Design review of a minibinder against pyruvate synthase subunit PorC

The target is bacterial pyruvate synthase subunit PorC.

Target sequence: MLQKTIMSGIGGQGILFSGLAFAWAAMLEGHHVTYLPSYGAEMRGGITSCTIAISDEEIASPVASSPDYLVIMDNLSLQRLQNQTVSGGQVFINTSIVTTRPVRGDIEVVDVPVNELAIRTVGERYANMVMLGAFVSRTRLIKISTLIDNMEEILGKGKSRFKDKNIDALRTGYDFFSRET

Starting binder sequence: GRDLRIELELVPDGKNRVKFTIRVFEEEGGVKRESELIYLVPLTKEQRERIEEIKRKLRESAEELLKNNPEFSRLEFWYAMLRRFQELLRER

The predicted pose of the binder on its target:
């Protein structure tokens, strides 16, 4: 099964890292994964995005002209990308920052107050990982435990001091949709 | 004046996995563009043992592609290199 996701935000929102974490976790679960970071055409304050394709088989095309999922962290990303999602696709919107609404009626909009959740728990800097937790909870494309159990490896050498906050951020986002655990 | 360069990075680890990074650099009329694709895949033990052979063959393929296909877009180079890597993984 081939699934394609675009994650997008402005610089400083950490979307390239959360996208890579998602991609790496999918590979750890035995999938083939392509990760295509896009450096925005605008030099400063421009959109940063990445495309993640996940498949149980070889991936012929890493680009996503019609992604199944969008993760949108800011207004400009929504403006540029909302029309790309397949009909019936899901669009995750950071409602802490995004003040506009998609104009399409053929998609599922999933609202997450990402920065508000992050501020109350781990700090606003970890908003990208709160959104990733919510995304994984809703889509179930990977197990959240794959991210949590391998966070030190995902962060890389010399960055283990950020492990606990990233894990807490993932749990915070993951639990947003849960009744109680 | 269109100059193209491909950088390949193939980084295996001790857990039979590989990160294959394809970077294509393009310079035309003083404008520089860079594109990056990362392919993440688990390897069999046999594939892991062949990684240095695969890396060498990928470099040879990149050189041939640039020489023989100066009109390719950055995306076409990505597809060609990704497909070549997948072919090499399928070889015994």
């Amino acid at each position: 099964m081939l699934q394609k996701t675009i994650m997008s935000g402005i610089g400083g929102q950490g979307i390239l890292f959360s996208g890579l974490a998602f991609a790496w976790a999918a590979m750890l679960e035995g999938h083939h994964v392509t990760y295509l970071p896009s450096y925005g055409a605008e030099m400063r304050g421009g959109i940063t995005s990445c495309t993640i394709a996940i498949s149980d088989e070889e991936i012929a095309s890493p680009v996503a002209s019609s992604p199944d999922y969008l993760v949108i962290m800011d207004n400009l990303s929504l403006q540029r990308l909302q029309n790309q999602t397949v009909s019936g696709g899901q669009v995750f919107i950071n409602t802490s920052i995004v003040t506009t609404r998609p104009v399409r009626g053929d998609i599922e909009v999933v609202d997450v107050p990402v920065n508000e959740l992050a501020i109350r728990t781990v700090g606003e800097r970890y908003a990208n990982m709160v959104m990733l937790g919510a995304f994984v909870s809703r889509t179930r494309l990977i197990k959240i435990s794959t991210l949590i159990d391998n966070m030190e490896e995902i962060l890389g050498k010399g960055k283990s001091r950020f492990k606990d906050k990233n894990i807490d951020a993932l749990r915070t986002g993951y639990d947003f949709f849960s009744r109680e655990t | 004046g269109r100059d193209l360069r491909i950088e390949l990075e193939l980084v295996p680890d001790g857990k039979n996995r590989v990160k294959f990074t394809i970077r294509v650099f393009e310079e035309e009329g003083g404008v520089k563009r860079e594109s990056e694709l990362i392919y993440l895949v688990p390897l069999t033990k046999e594939q892991r043992e062949r990684i240095e052979e695969i890396k060498r063959k990928l470099r040879e393929s990149a050189e041939e592609l640039l020489k023989n296909n100066p009109e390719f877009s950055r995306l076409e180079f990505w597809y060609a290199m990704l497909r070549r890597f997948q072919e090499l993984l399928r070889e015994r």

All structures and binding effects described here are computed predictions, and none comes from an experiment.

The first variant carries Leu40Asp, and predicted affinity decreases sharply relative to the starting design. Leu40, on the binder's third strand, rests against target Ala23, Trp24, Met27 and Val33, and its backbone hydrogen bonds to that of Val33. With aspartate there, no reliable bound arrangement is predicted. The likely reason is the cost of burying a short, charged side chain in a hydrophobic patch.

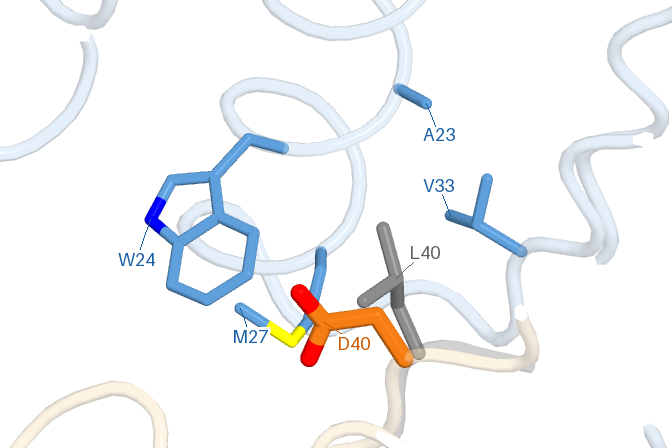
Leu40Asp is overlaid on the earlier design's pose, with the old side chain in gray, the new one in orange, and target Ala23, Trp24, Met27 and Val33 in blue. Only one of the repeated predictions is pictured each time, with dashes for its possible hydrogen bonds; some don't hold up in repeat predictions, and the text doesn't count them.

Leu40Val together with Arg90Val is computed to be strongly unfavorable against the starting design. Valine at binder position 40 stays hydrophobic but has less reach, while valine at position 90, on the binder's second helix, cannot form the arginine's salt bridge to target Glu58. The binder cannot be placed with confidence, and either mutation or both could be responsible.

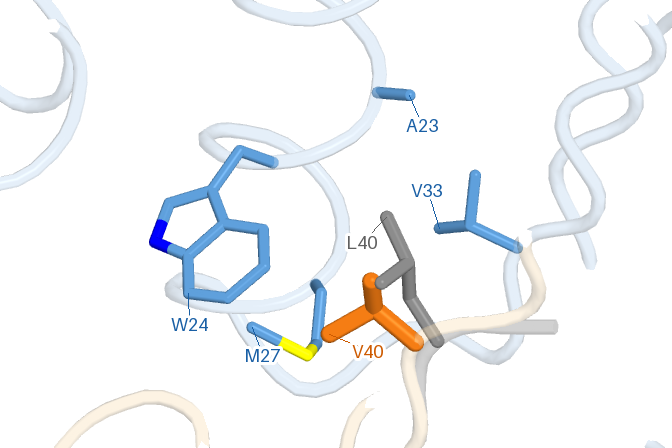
Leu40Val is overlaid on the earlier design's pose beside target Ala23, Trp24, Met27 and Val33.

With Tyr39Val, predicted affinity increases greatly, and this variant becomes the best design so far. On the binder's third strand, the tyrosine hydrogen bonds to target His32 and lies against Val33 and Thr34, whereas valine keeps only the contact with Thr34. The contacts alone therefore do not explain the gain. Valine is well suited to a β-strand, so it may steady the segment that pairs with the target, or it may simply fit more easily than the bulky ring.

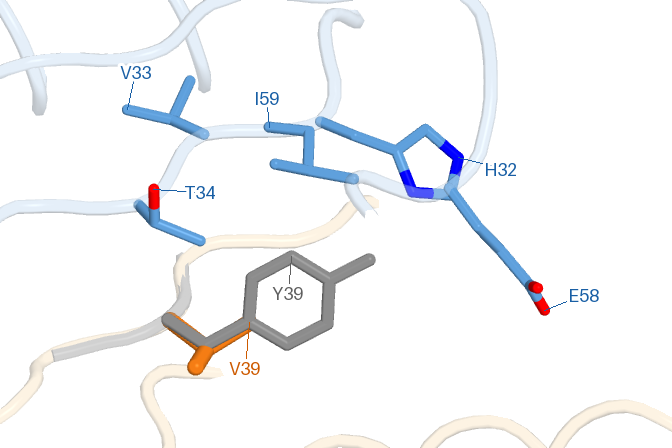
Tyr39Val is shown with target His32, Val33, Thr34, Glu58 and Ile59.

Arg90Glu, made on the design that now carries Val39, is computed to be highly unfavorable. Binder Arg90 lies against target Glu58 and forms a salt bridge with it, so glutamate puts two negative charges side by side. A salt bridge appears between binder Lys15 and target Glu153, but binder Val39 and Val41 lose touch with target Thr34 and His32, respectively. Repulsion in place of attraction at Glu58 is the most plausible cause.

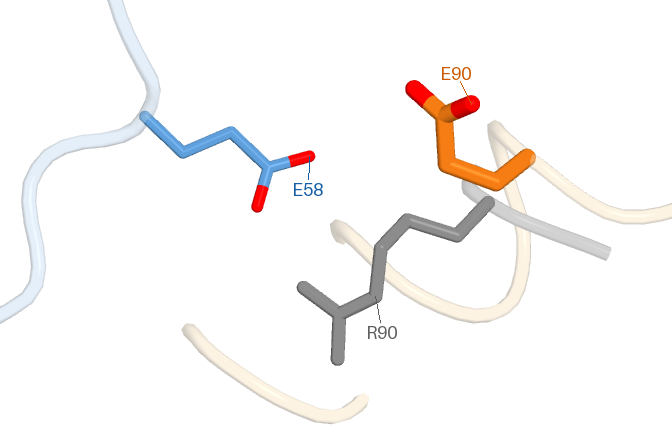
Arg90Glu is shown next to target Glu58.

Ile38Arg brings a large decrease in predicted affinity from the best design so far. Binder Ile38 pairs with target Tyr35 through a backbone hydrogen bond and also packs against it. The arginine variant yields no trustworthy model of the complex. Arginine could in principle make the same backbone bond, which suggests that the pairing also depends on the hydrophobic, strand-favoring side chain of isoleucine.

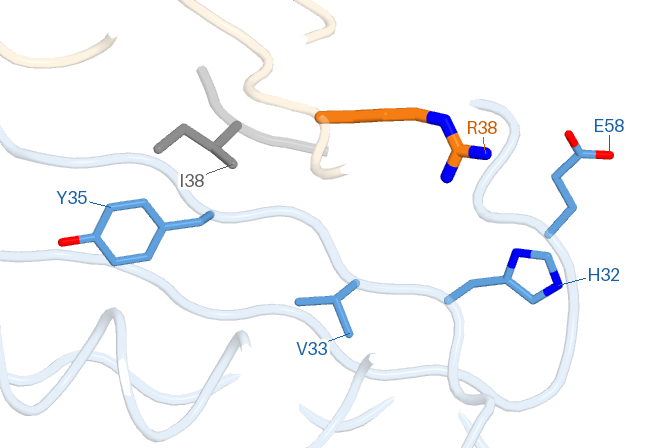
Ile38Arg is shown among target His32, Val33, Tyr35 and Glu58.

The mutation Leu37Phe is computed to be strongly unfavorable. Leu37, on the binder's third strand, fits against target Leu36 and Pro62. Phenylalanine holds on to Leu36 alone, and the hydrogen bond from binder Tyr79 to target Ser61 disappears. The ring may be the wrong size or shape for this junction between a target strand and loop, even though it is hydrophobic.

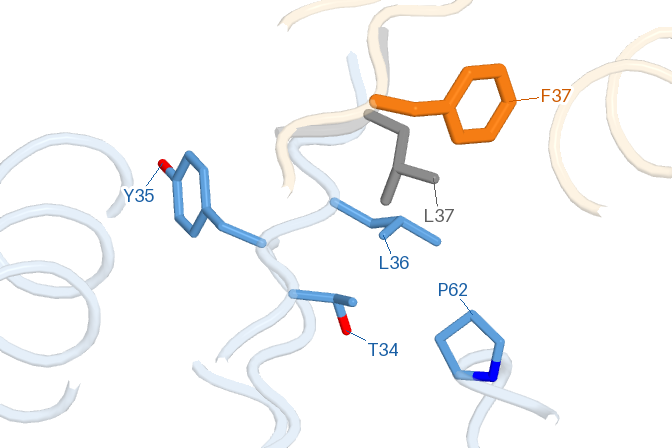
Leu37Phe is shown with target Thr34, Tyr35, Leu36 and Pro62.

When Leu37Phe is combined with Arg90Lys, predicted affinity again decreases steeply from the best design so far. Here the phenylalanine touches target Thr34, Leu36 and Pro62. The lysine preserves the salt bridge to target Glu58 without the arginine's packing, and binder Val41 loses contact with target His32. Since Phe37 is costly by itself, this variant says little about lysine. It does suggest that restoring contact with Pro62 is not enough to make the ring fit.

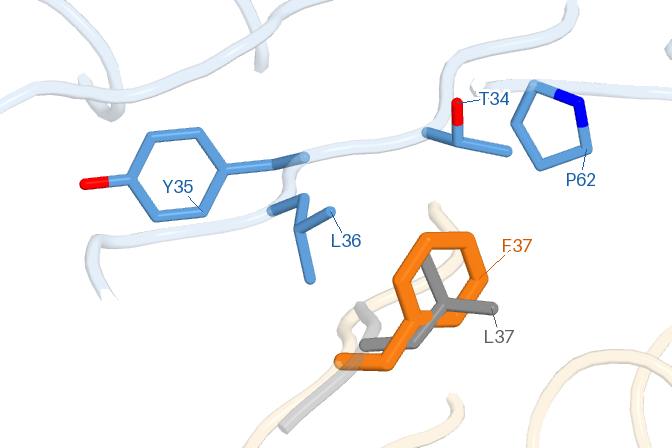
Leu37Phe, from the double variant, is shown against target Thr34, Tyr35, Leu36 and Pro62.

For Ile38Ser, the computed effect is very unfavorable. Serine is small and polar, offering little to replace the isoleucine's packing on target Tyr35, and the binder's position on the target becomes uncertain. With both a long charged residue and a small polar one faring badly, binder position 38 appears to need hydrophobic surface, a preference for strand geometry, or both.

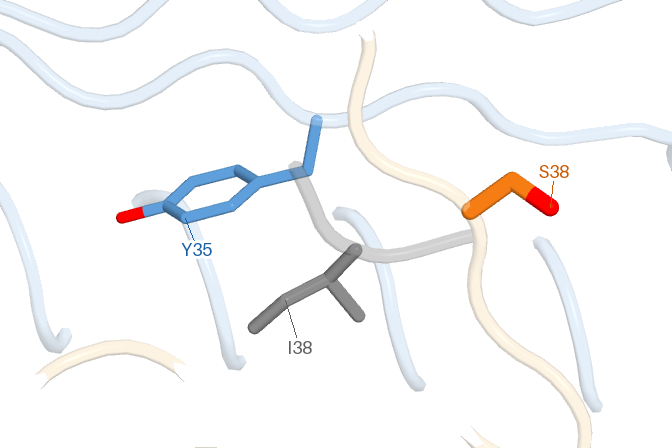
Ile38Ser is shown beside target Tyr35.

Val41Asn leaves predicted affinity about the same and is not carried forward. Val41, on the binder's third strand, packs against target His32, while asparagine only grazes His32 and Met27. The valine's hydrophobic contact seems to contribute little, in contrast to that of its neighbor Leu40.

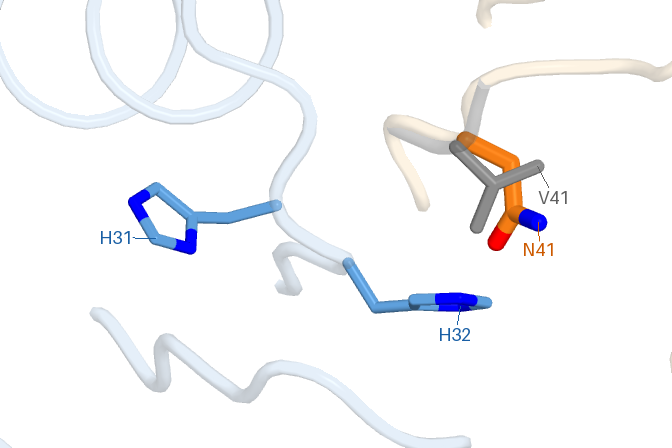
Val41Asn is shown with target His31 and His32.

The pair Arg17Lys and Leu37Glu is computed to be highly unfavorable. In the best design so far, Arg17 on the binder's second strand lies across target Met27 and Leu28 and forms a salt bridge with Glu153, while binder Leu37 meets target Leu36 and Pro62. No dependable complex is predicted for the variant. Lysine conserves the charge, so placing glutamate against nonpolar residues is the likelier problem, although the two effects are not separated.

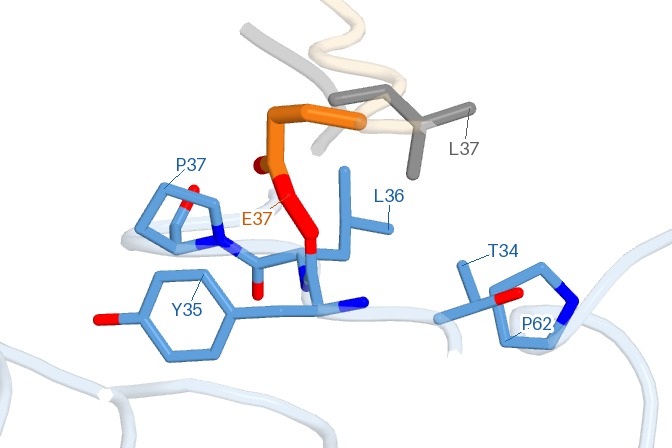
Leu37Glu is shown among target Thr34, Tyr35, Leu36, Pro37 and Pro62.

Predicted affinity increases with Val41Arg, which joins Val39 in the best design so far. The arginine maintains packing against target His32 and adds a salt bridge to target Glu58, while binder Val39 loses its packing on target Thr34. A long, positive side chain plausibly suits this spot because it can lie along the histidine and still reach the acidic loop residue.

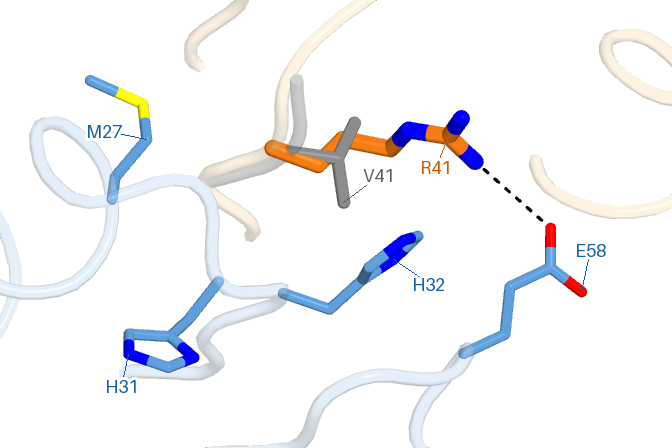
Val41Arg is shown with target Met27, His31, His32 and Glu58.

On that background, Leu82Val is computed to be unfavorable. Leu82 extends from the binder's second helix to target Pro62, but the shorter valine only brushes Pro62 and Ile59. Binder Trp78 also loses target Pro62 and binder Lys19 loses target Trp24, though binder Leu75 gains a contact with target Val63. Reduced reach probably loosens the packing on this loop, and valine's weaker preference for helices may add to the cost.

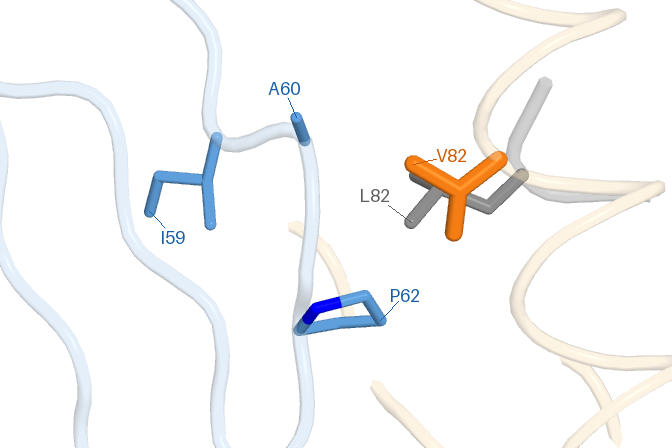
Leu82Val is shown beside target Ile59, Ala60 and Pro62.

Trp78Leu and Tyr79Val together are computed to be favorable, and both enter the best design so far. On the binder's second helix, Trp78 covers target Leu36, Pro62 and Val63, while Tyr79 lies against Ser61 and Pro62 and hydrogen bonds to Ser61. Afterward, Leu78 has only a glancing contact with Leu36, and Val79 rests on Pro62. New packing appears between binder Leu75 and target Val63, binder Leu82 and target Thr34, and binder Arg90 and target Glu58. Smaller side chains may let the helix settle better along its length, but neither mutation can be credited alone.

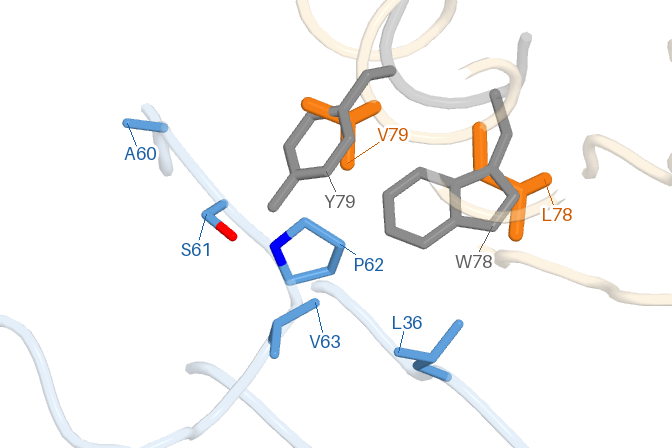
Trp78Leu and Tyr79Val are shown with target Leu36, Ala60, Ser61, Pro62 and Val63.

With Asp13Glu and Val31Glu, predicted affinity is essentially unchanged, and neither is kept. Asp13, on the binder's first strand, has no lasting contact with the target. The longer glutamate reaches target Trp24 but also sits near the like charge of Glu153. Binder position 31, on the third strand, makes no stable contact in either form. Elsewhere, binder Arg17 loses its salt bridge to target Glu153, binder Pro42 shifts from target Gly30 to His32, and binder Arg90 stops packing on target Glu58. These changes may be minor or may offset one another.

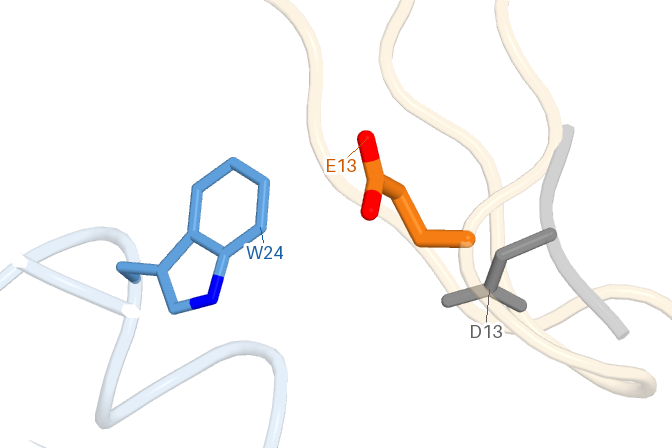
Asp13Glu is shown next to target Trp24.

Leu40Val with Arg74Tyr produces a large decrease in predicted affinity. Val40 retains the backbone hydrogen bond to target Val33 and the contact with Met27, but gives up the leucine's packing on Ala23, Trp24 and Val33. Binder Pro42, Leu82 and Arg90 also lose their packing on target Gly30, Thr34 and Glu58, respectively. Position 74, on the binder's second helix, has no persistent target contact before or after. Underfilling the hydrophobic patch is thus the likelier explanation, though Leu40Val is not tested alone.

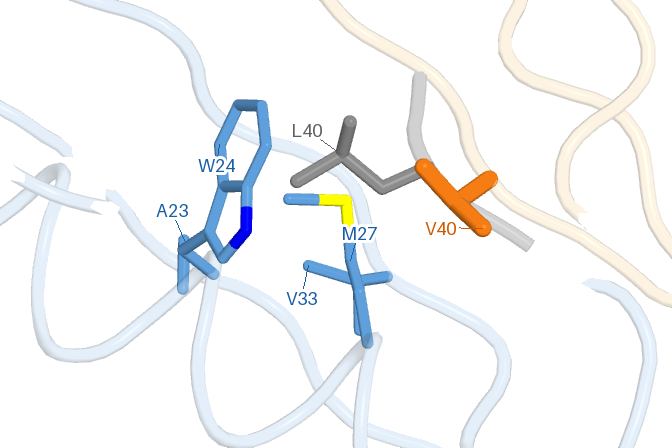
Leu40Val is shown against target Ala23, Trp24, Met27 and Val33.

Arg17Phe combined with the reversion Arg41Val is computed to be roughly neutral, so both arginines stay. Phe17 keeps target Met27 and exchanges Leu28 and the Glu153 salt bridge for Gly30 and His31. Val41 still touches target His32 but cannot pair with Glu58. Binder Val11 gains contacts with target Trp24 and Met27, binder Pro42 moves from target Gly30 to His32, and binder Leu82 and Arg90 lose packing on target Thr34 and Glu58. Added nonpolar contact may compensate for the missing charge pairs.

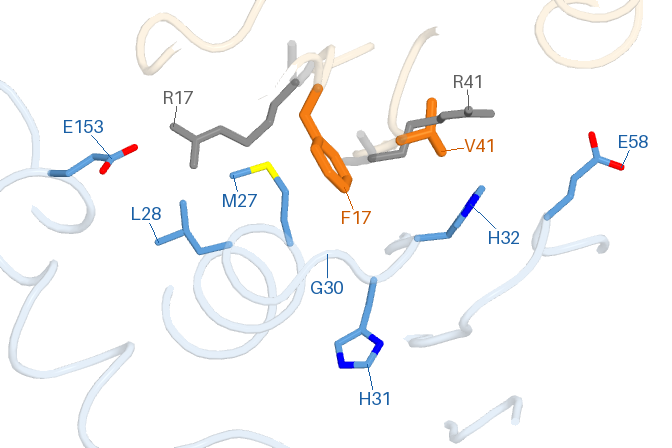
Arg17Phe and Arg41Val are shown with target Met27, Leu28, Gly30, His31, His32, Glu58 and Glu153.

Phe20Leu makes no appreciable difference to predicted affinity and is not adopted. Neither side chain at this position on the binder's second strand engages the target consistently, which fits the neutral result.

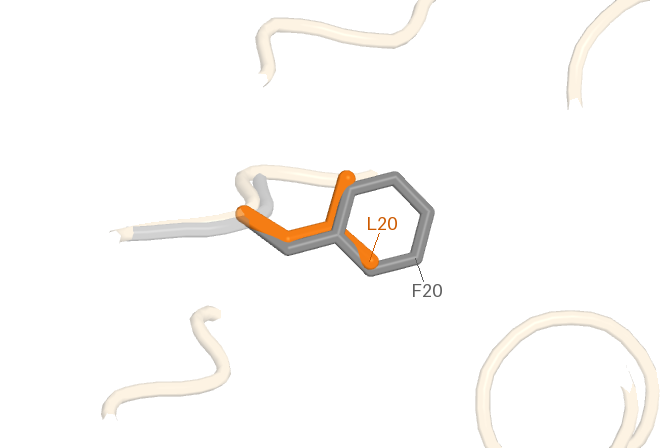
Phe20Leu is shown with no target residue near enough to be drawn.

Predicted affinity holds about level with Val39Ile, and Val39 remains. Both residues only skim target Val33 and Thr34, and both are β-branched, in keeping with a role in supporting the binder's strand. The salt bridge from binder Arg41 to target Glu58 is absent in this model at no evident cost, so that bridge may not be the whole reason for the arginine's earlier benefit.

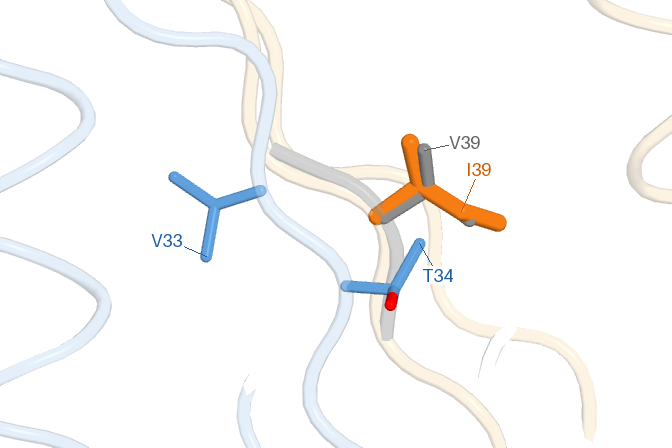
Val39Ile is shown beside target Val33 and Thr34.

The best design overall carries Tyr39Val, Val41Arg, Trp78Leu and Tyr79Val. Its predicted affinity is much higher than that of the starting design, and its interface is modelled with confidence.

Final binder sequence: GRDLRIELELVPDGKNRVKFTIRVFEEEGGVKRESELIVLRPLTKEQRERIEEIKRKLRESAEELLKNNPEFSRLEFLVAMLRRFQELLRER

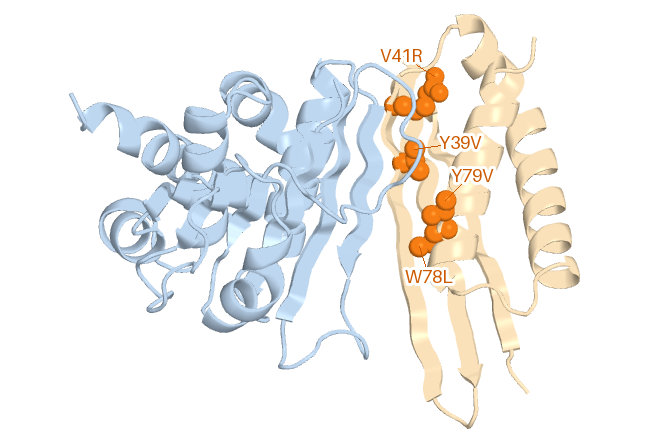
The whole final complex is shown with the target in pale blue, the binder in pale orange, and the side chains that differ from the start as orange spheres.

The predictions favor a binder whose third strand pairs with the target backbone at Val33 and Tyr35 and presents closely fitting aliphatic side chains. Binder Leu40 fills the patch formed by target Ala23, Trp24, Met27 and Val33, binder Ile38 lies on target Tyr35, and binder Leu37 meets target Leu36 and Pro62. On the same strand, position 39 does better with valine or isoleucine than with tyrosine, and position 41 tolerates asparagine but prefers arginine.

Around that core, the models favor positive charge near target Glu58, supplied by binder Arg90 and Arg41. Along the binder's second helix they favor the reach of leucine at position 82, and leucine and valine at 78 and 79 over the aromatic pair. Binder positions 13, 17, 20 and 31 appear more permissive in the combinations tried. The changes to avoid are a negative charge facing target Glu58, polar or charged residues at binder positions 38 and 40 and probably 37, phenylalanine at 37, and shortening leucine to valine at 82 and probably at 40.